# Side-chain edits in a minibinder against a YkvP/CgeB spore protein

The target is the bacterial spore protein YkvP/CgeB glycosyl transferase-like domain-containing protein.

Target sequence: MKILFVMKHRGKAGSTHAVSNYMRLAPHFGHEVAIFGTPIWYIPELKFSMDIEDFDRVVYLFETDLYRILPVHQAIMLNTFSRDRRLIIDTDGMYHELIQLDGYDFNHANEADRKAWIAYMDSLGDTVVHTLMDESRFPKAKALPFFGYDPALEVDAASTPGKVWDILHVGHNWWRWREVERELLPAFHKIRDRVGRIGFLGLWWDEPPDEGPDAGPSDAFLADPYAFKRLRIESPPAVNYNDVIKTMSSARINIMTQRPLLRHLKHLTLKYFEIFCADTIPLLMLDEDHAEEVYGPAARELTLPGRAAEKIVDVLENEDKYRDIVADVRTHLKIHHAYEARARELFETLESLPA

Starting binder sequence: MDKAFIEFLEALIKAFKKFAKKENPDLKLFVKWFKYIKKVFKNSKDNKEVRELIVLENIEDIEFLLEDFKDFDSDFYRELLKAYEKYKKERKK

A model of the two together, with the target as the first chain:
Amino acid sequence: MKILFVMKHRGKAGSTHAVSNYMRLAPHFGHEVAIFGTPIWYIPELKFSMDIEDFDRVVYLFETDLYRILPVHQAIMLNTFSRDRRLIIDTDGMYHELIQLDGYDFNHANEADRKAWIAYMDSLGDTVVHTLMDESRFPKAKALPFFGYDPALEVDAASTPGKVWDILHVGHNWWRWREVERELLPAFHKIRDRVGRIGFLGLWWDEPPDEGPDAGPSDAFLADPYAFKRLRIESPPAVNYNDVIKTMSSARINIMTQRPLLRHLKHLTLKYFEIFCADTIPLLMLDEDHAEEVYGPAARELTLPGRAAEKIVDVLENEDKYRDIVADVRTHLKIHHAYEARARELFETLESLPA
Amino acid sequence: MDKAFIEFLEALIKAFKKFAKKENPDLKLFVKWFKYIKKVFKNSKDNKEVRELIVLENIEDIEFLLEDFKDFDSDFYRELLKAYEKYKKERKK
């Protein structure tokens, strides 16, 4: 089959990397993949097509920065395909009824907002998936992990520069502050004199967005830069996606956080996999059972909730032990989460559509 | 607004055709893309809201695209920037 991905992309994004793996693997399954969207000239492995009539299936990769929807010209194109030829991939958990998150003061959505997002997703197609390993809690959605582990992105100590950071967080402050404030800042306060440089790379750790569709007051961008200053925590600018793994590799420890909704729903994201490609010790803001479910038994040693101060110190004092744990996790990811398995899952799903 | 945007897309198509022939055939993909955007925009002539969204969304993407070509061929970048600045001026009228 010829398969067309509809996506909004901005150069070298992680979702673009996922699609490049499907594009590379598609011929092994008797398929061909291309992208419909603004072309990206400097990524030669990507194929783009505007010859819409040549395609048997369309996949809408739904990614939102909260306030973005499918551009109108791409929505017009998507609607040229009958609904039984469409697969809609909800990476952000927007195709879901209202969920109350205990112990957090998040205004993720109200009832009206949830109904609007459900109606929007229903308008796009009949088959909507969540990026999950298990069955979705929302009866109208199916599970399709979609993101995978690419061993070609692995780096080792011989190929990485020396460590610049003891602790790094690579990611934007979008709904992250509550977990950082509750779990990480108290831990950093206890152990600050035992740790060198700490950095949070990304947007909105020091300032909320001031322009564009995300501008304005929102609890999503809550931060206290003064708390960072008191703890001598740096907020360097974001890096390009191509530099993320190299940047993570400049740190002894990388901390992974999740948006509380996605953590609650157990959505897989690209960061779940790319952090283990870096030459670093990942520490995870995930429940132990979920970490084991994704990464195998060794990953129970990598979780931070309720023990961040103790765990960070243990890693810094026992790096060889934790490098062995990371090696075990990498082995598990290669077996259970490789893009060869993802390609089989995706192409079987696309073949099973009624058209 | 409508006329200015169509003229902008036509200027982009011309520039990408010129430099695709001369410099790099992969730039022809952008010719196809801008032709598609122009076609959809013209086919939406009876829906002002749709046309306004097409303009808004594609100007954002073109601004990112200008950054991507900043270090390319200086004559190519200069021609793209000239077309963009002309559009910005015409839109404010």

Every structure and outcome here reflects a computed view of the interface, not a laboratory measurement.

## 1. K32D+W33V

Binder Lys32 grazes target Met50 and Asp51, while Trp33 lies across target residues Phe36 to Pro39, Met50 and His73. The pair is predicted to leave the binder holding the target far less tightly, and is dropped. No reliable pose emerges. Valine probably cannot fill the space tryptophan leaves, and aspartate may repel Asp51.

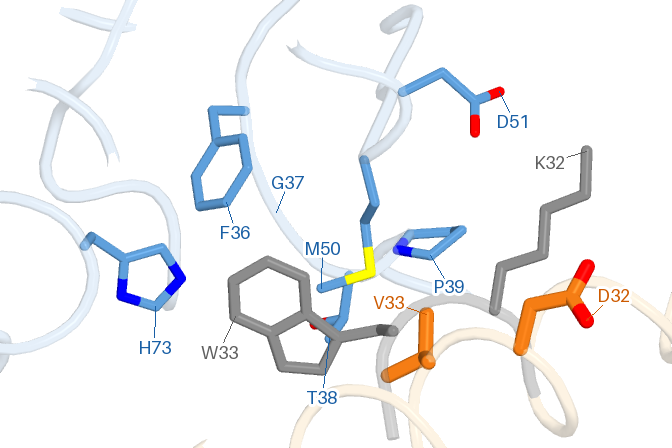
K32D+W33V by target Phe36, Met50, Asp51 and His73, with old side chains gray, new ones orange and target residues blue. Each close-up shows one of several predicted models, with close polar atoms joined by dashes; only those that persist from model to model count as bonds in the text.

## 2. W33Y+V50K

Binder Trp33 covers that same broad patch, and Val50 touches target Val72. The computed verdict is beneficial, and this variant becomes the running best. Tyr33 keeps target Thr38, Met50 and His73, adding a hydrogen bond to the histidine, while Lys50 still meets Val72. A ring with a polar tip may suit this partly polar patch, though neither edit is tested alone.

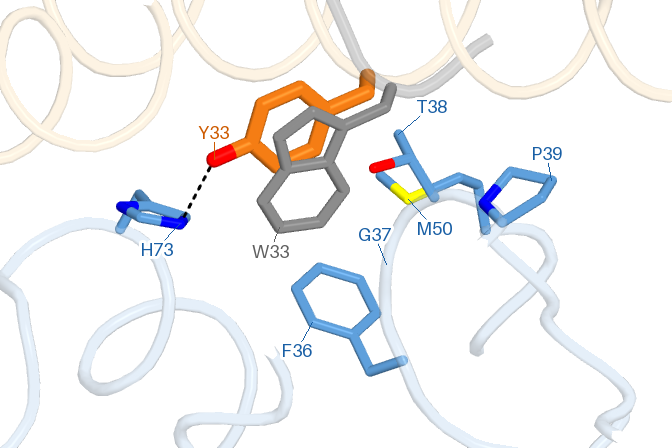
W33Y beside target Thr38, Met50 and His73.

## 3. I54W+D68V

Binder Ile54 rests on target Val72, and Asp68 forms a salt bridge with target Arg10. Relative to the running best, the edits greatly weaken the modelled association and are discarded. The binder cannot be placed with confidence. Valine cannot pair with arginine, and tryptophan may be too bulky beside Val72.

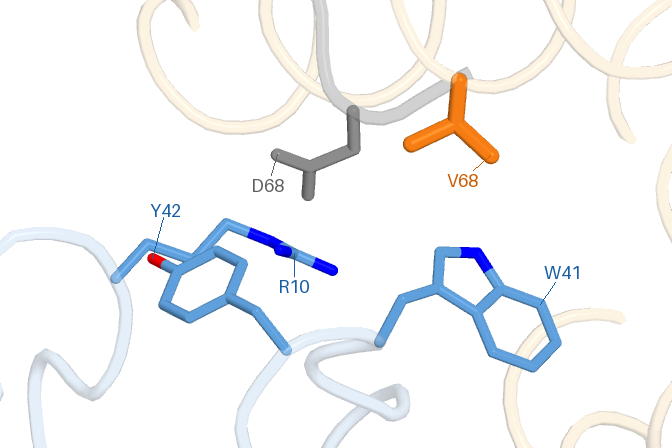
D68V, laid onto the earlier pose, with target Arg10, Trp41 and Tyr42.

## 4. I37E+F69L

Binder Ile37 contacts target His73, and Phe69 leans on target Trp41. The prediction is a large regression, so the running best stands. With no dependable pose, the cause is uncertain: glutamate may bury a charge, or leucine may replace an aromatic contact poorly.

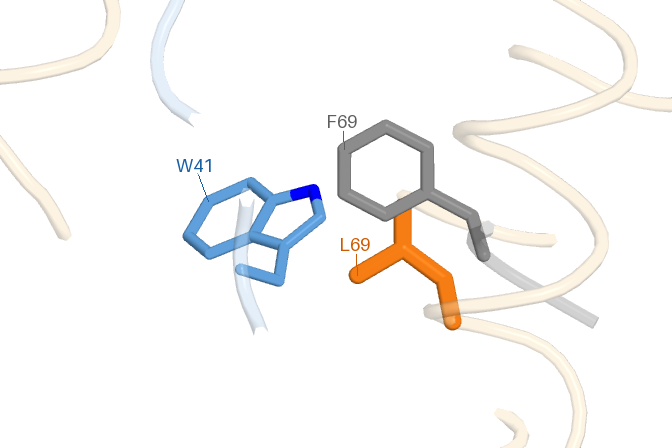
F69L beside target Trp41.

## 5. I37V+E57Q

Binder Ile37 again starts against target His73, while Glu57 touches target Pro71 and hydrogen-bonds to the Val72 backbone. Of the two designs, the better predicted binder is the variant, and both edits carry forward. Val37 now meets Val72, and Gln57 hydrogen-bonds to His73. Elsewhere, binder Glu60 gains a salt bridge to target Lys8, and binder Leu65 reaches target Thr38. A neutral amide may suit this largely nonpolar stretch better than an acid, although valine could also contribute.

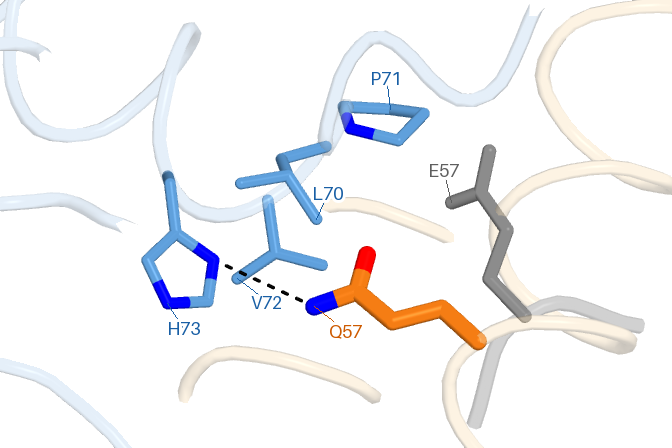
E57Q with target Leu70, Pro71, Val72 and His73.

## 6. L53V+L65K

Binder Leu53 and Leu65 sit against target Pro71 and Thr38, respectively. Modelled binding is severely impaired, and both leucines stay. Val53 touches Val72 instead of Pro71, and Lys65 hydrogen-bonds to Thr38, but the salt bridges to target Lys8 and Arg10 disappear. The added positive charge may disturb pairing with these basic residues.

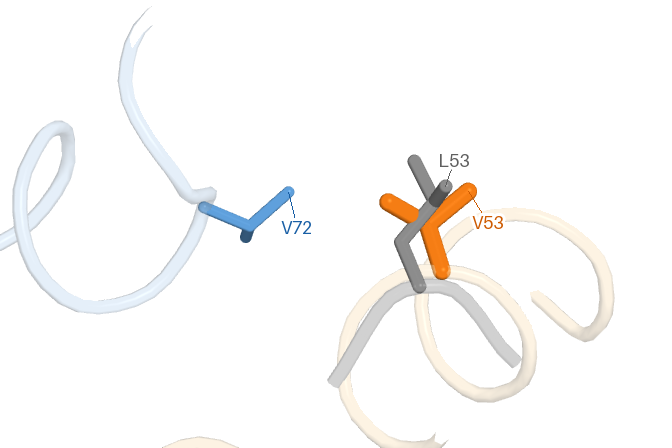
L53V by target Val72, with the old binder laid onto the new pose.

## 7. L27W+L53F

Binder Leu27 touches target Trp41, and Leu53 touches target Pro71. The edits are expected to leave the binder gripping far less tightly, and are set aside. Both larger rings keep their partners, and Phe53 also reaches target Arg68, so the contacts do not explain the loss.

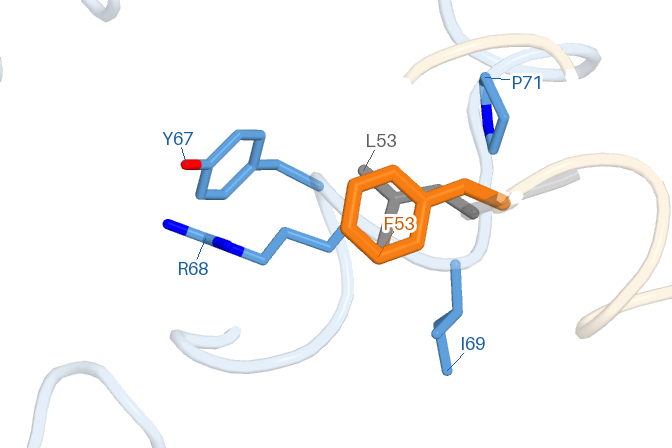
L53F with target Tyr67, Arg68, Ile69 and Pro71.

## 8. K32E+Y36W

Binder Lys32 now touches target Met50 and forms a salt bridge with Asp51. Binder Tyr36 nestles among target Phe36, Met50, Ile52 and Ile76, hydrogen-bonding to the Met50 backbone. The computed verdict is strongly detrimental, and neither edit is kept. No trustworthy pose results. Charge reversal probably turns attraction to Asp51 into repulsion, and tryptophan may overfill the hydrophobic site.

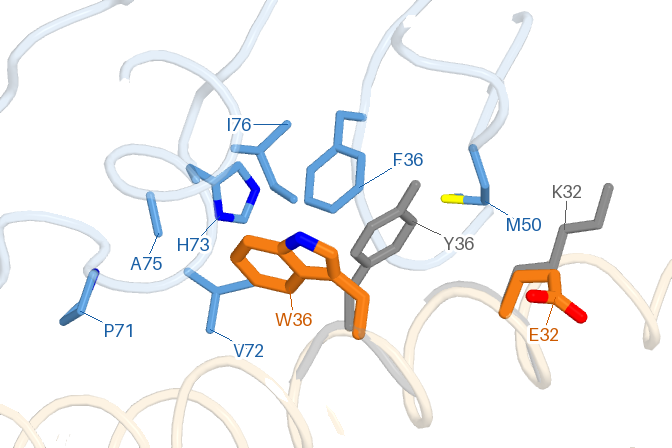
K32E+Y36W, laid onto the earlier pose, near target Phe36, Met50, His73 and Ile76.

## 9. Y36I+K50F

Binder Tyr36 occupies that same hydrophobic site, and Lys50 lies against target Pro71. Relative to the running best, the pair strengthens the predicted association and is adopted. Ile36 retains only target Phe36 and Met50, while Phe50 stays on Pro71, which binder Gln57 now touches too. An aromatic ring may cover proline better than lysine does. Whichever edit is responsible, the tyrosine's hydrogen bond appears dispensable.

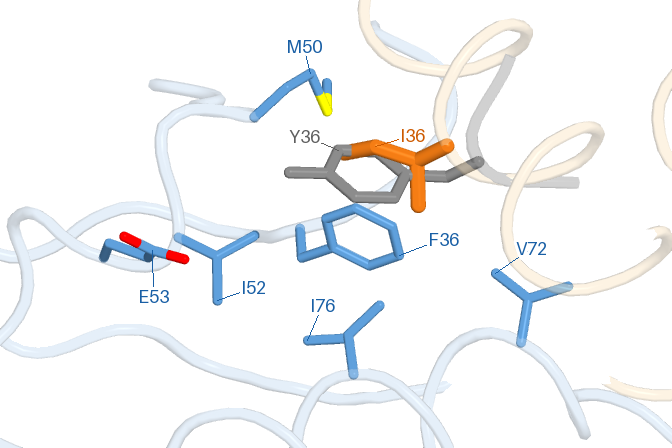
Y36I with target Phe36, Met50, Ile52 and Ile76.

## 10. D61E+F72H

Binder Asp61 contacts target Thr38, and Phe72 only brushes target Trp41. The prediction shows essentially no change from the running best, which is retained. Glu61 adds a salt bridge to target Arg10 and a hydrogen bond to Thr38, and His72 settles against Trp41. The new polar bonds may merely repay the cost of shedding water.

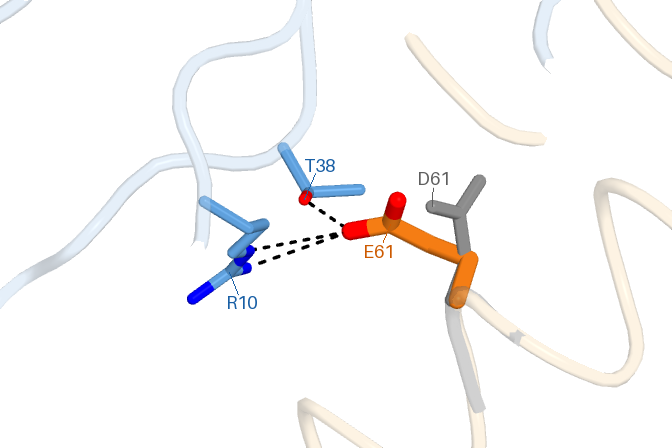
D61E with target Arg10 and Thr38.

## 11. F30N+Q57N

Binder Phe30 covers target Thr38 and Pro39. Binder Gln57 runs along target Leu70 to Val72, hydrogen-bonding to the Val72 backbone and to His73. Of the two designs, the running best remains the better predicted binder. Asn30 touches Pro39 and bonds to its backbone, while Asn57 trades its former partners for a hydrogen bond to target Lys8. The salt bridges to target Asp51 and Arg10 also vanish. The shorter amide at 57 may lack reach, and Asn30 offers less nonpolar cover.

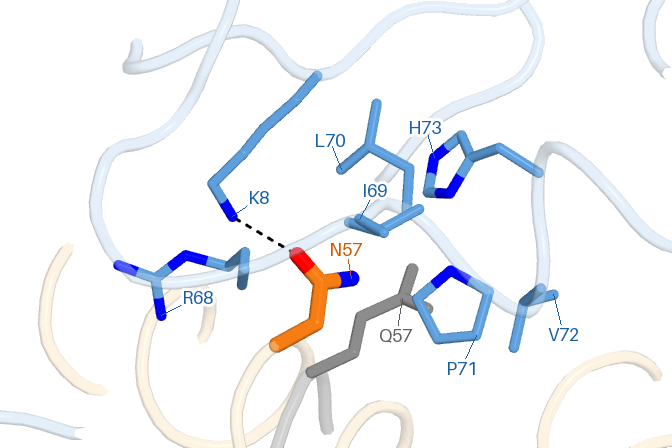
Q57N with target Lys8 and Arg68 through His73.

## 12. I54V+D68S

Binder Ile54 meets target Pro71 and Val72. Binder Asp68 pairs with target Arg10 and both touches and hydrogen-bonds to Tyr42. Modelled binding is impaired, and the variant is dropped. Val54 keeps both partners, but Ser68 scarcely reaches Tyr42. Losing the acid is the likelier cause, even though binder Asp61 takes up a salt bridge with Arg10.

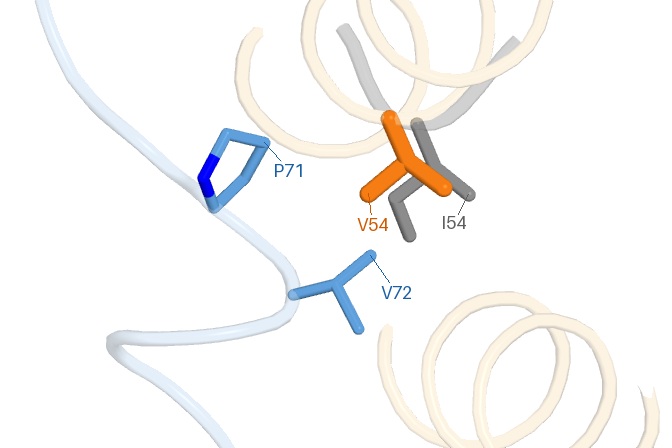
I54V against target Pro71 and Val72.

## 13. Q57W+D68Q

Binder Gln57 hydrogen-bonds to target Val72 and His73, and Asp68 engages target Arg10 and Tyr42. The edits are predicted to leave the binder attached less tightly, and are not kept. Trp57 spreads over target Ile69, Leu70, Pro71 and His73 without either hydrogen bond. Gln68 holds Tyr42 but loses the salt bridge. Added bulk apparently does not replace these polar links, nor does a new pairing of binder Glu60 with Arg10.

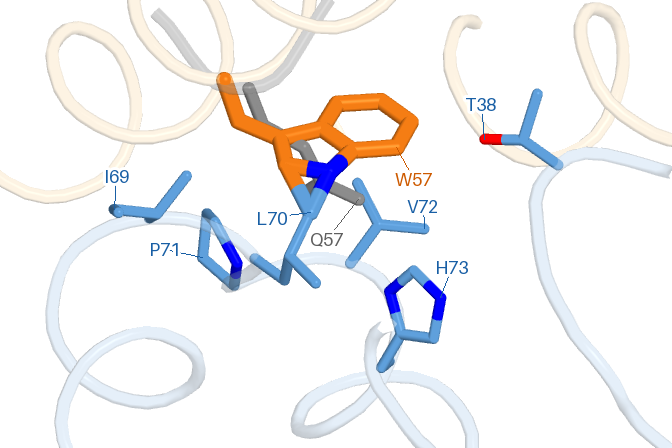
Q57W with target Thr38 and Ile69 through His73.

## What the predictions favor

The best design overall is variant 9, which carries W33Y+Y36I+I37V+V50F+E57Q and is predicted to bind far better than the start, with a confidently modelled interface.

Final binder sequence: MDKAFIEFLEALIKAFKKFAKKENPDLKLFVKYFKIVKKVFKNSKDNKEFRELIVLQNIEDIEFLLEDFKDFDSDFYRELLKAYEKYKKERKK

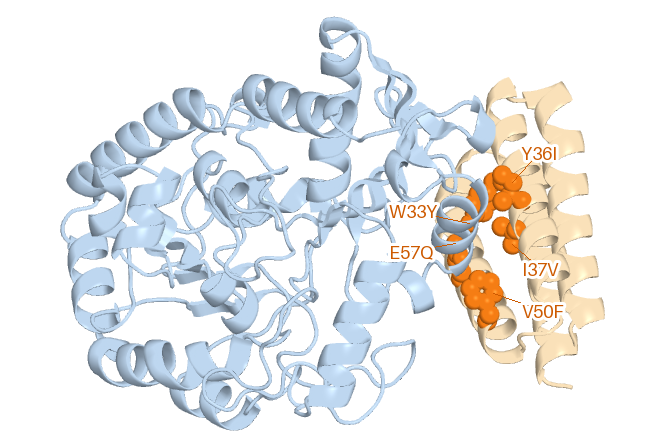
The final complex, with the target pale blue, the binder pale orange and side chains that differ from the start as orange spheres.

Because the edits come in pairs, preferences at single positions are inferences. On the binder's second helix, the predictions favor aromatic rings at 30 and 33 over the target's Phe36 to Pro39 stretch. They also favor lysine at 32 facing target Asp51, and compact hydrophobic side chains at 36 and 37 against target Phe36, Met50 and Val72.

On the third helix, they favor nonpolar Phe50, Leu53 and Ile54 around target Pro71, with Gln57 hydrogen-bonding to target Val72 and His73. Farther along, they favor leucine at 65 on target Thr38, aspartate at 68 for target Arg10 and Tyr42, and phenylalanine at 69 on target Trp41.

Predicted binding falls in variants with an acid at binder position 32 or 37, valine at 33, lysine at 65, larger rings at 36, 53 or 54, or no acid at 68. Extra contacts alone do not ensure a better predicted binder.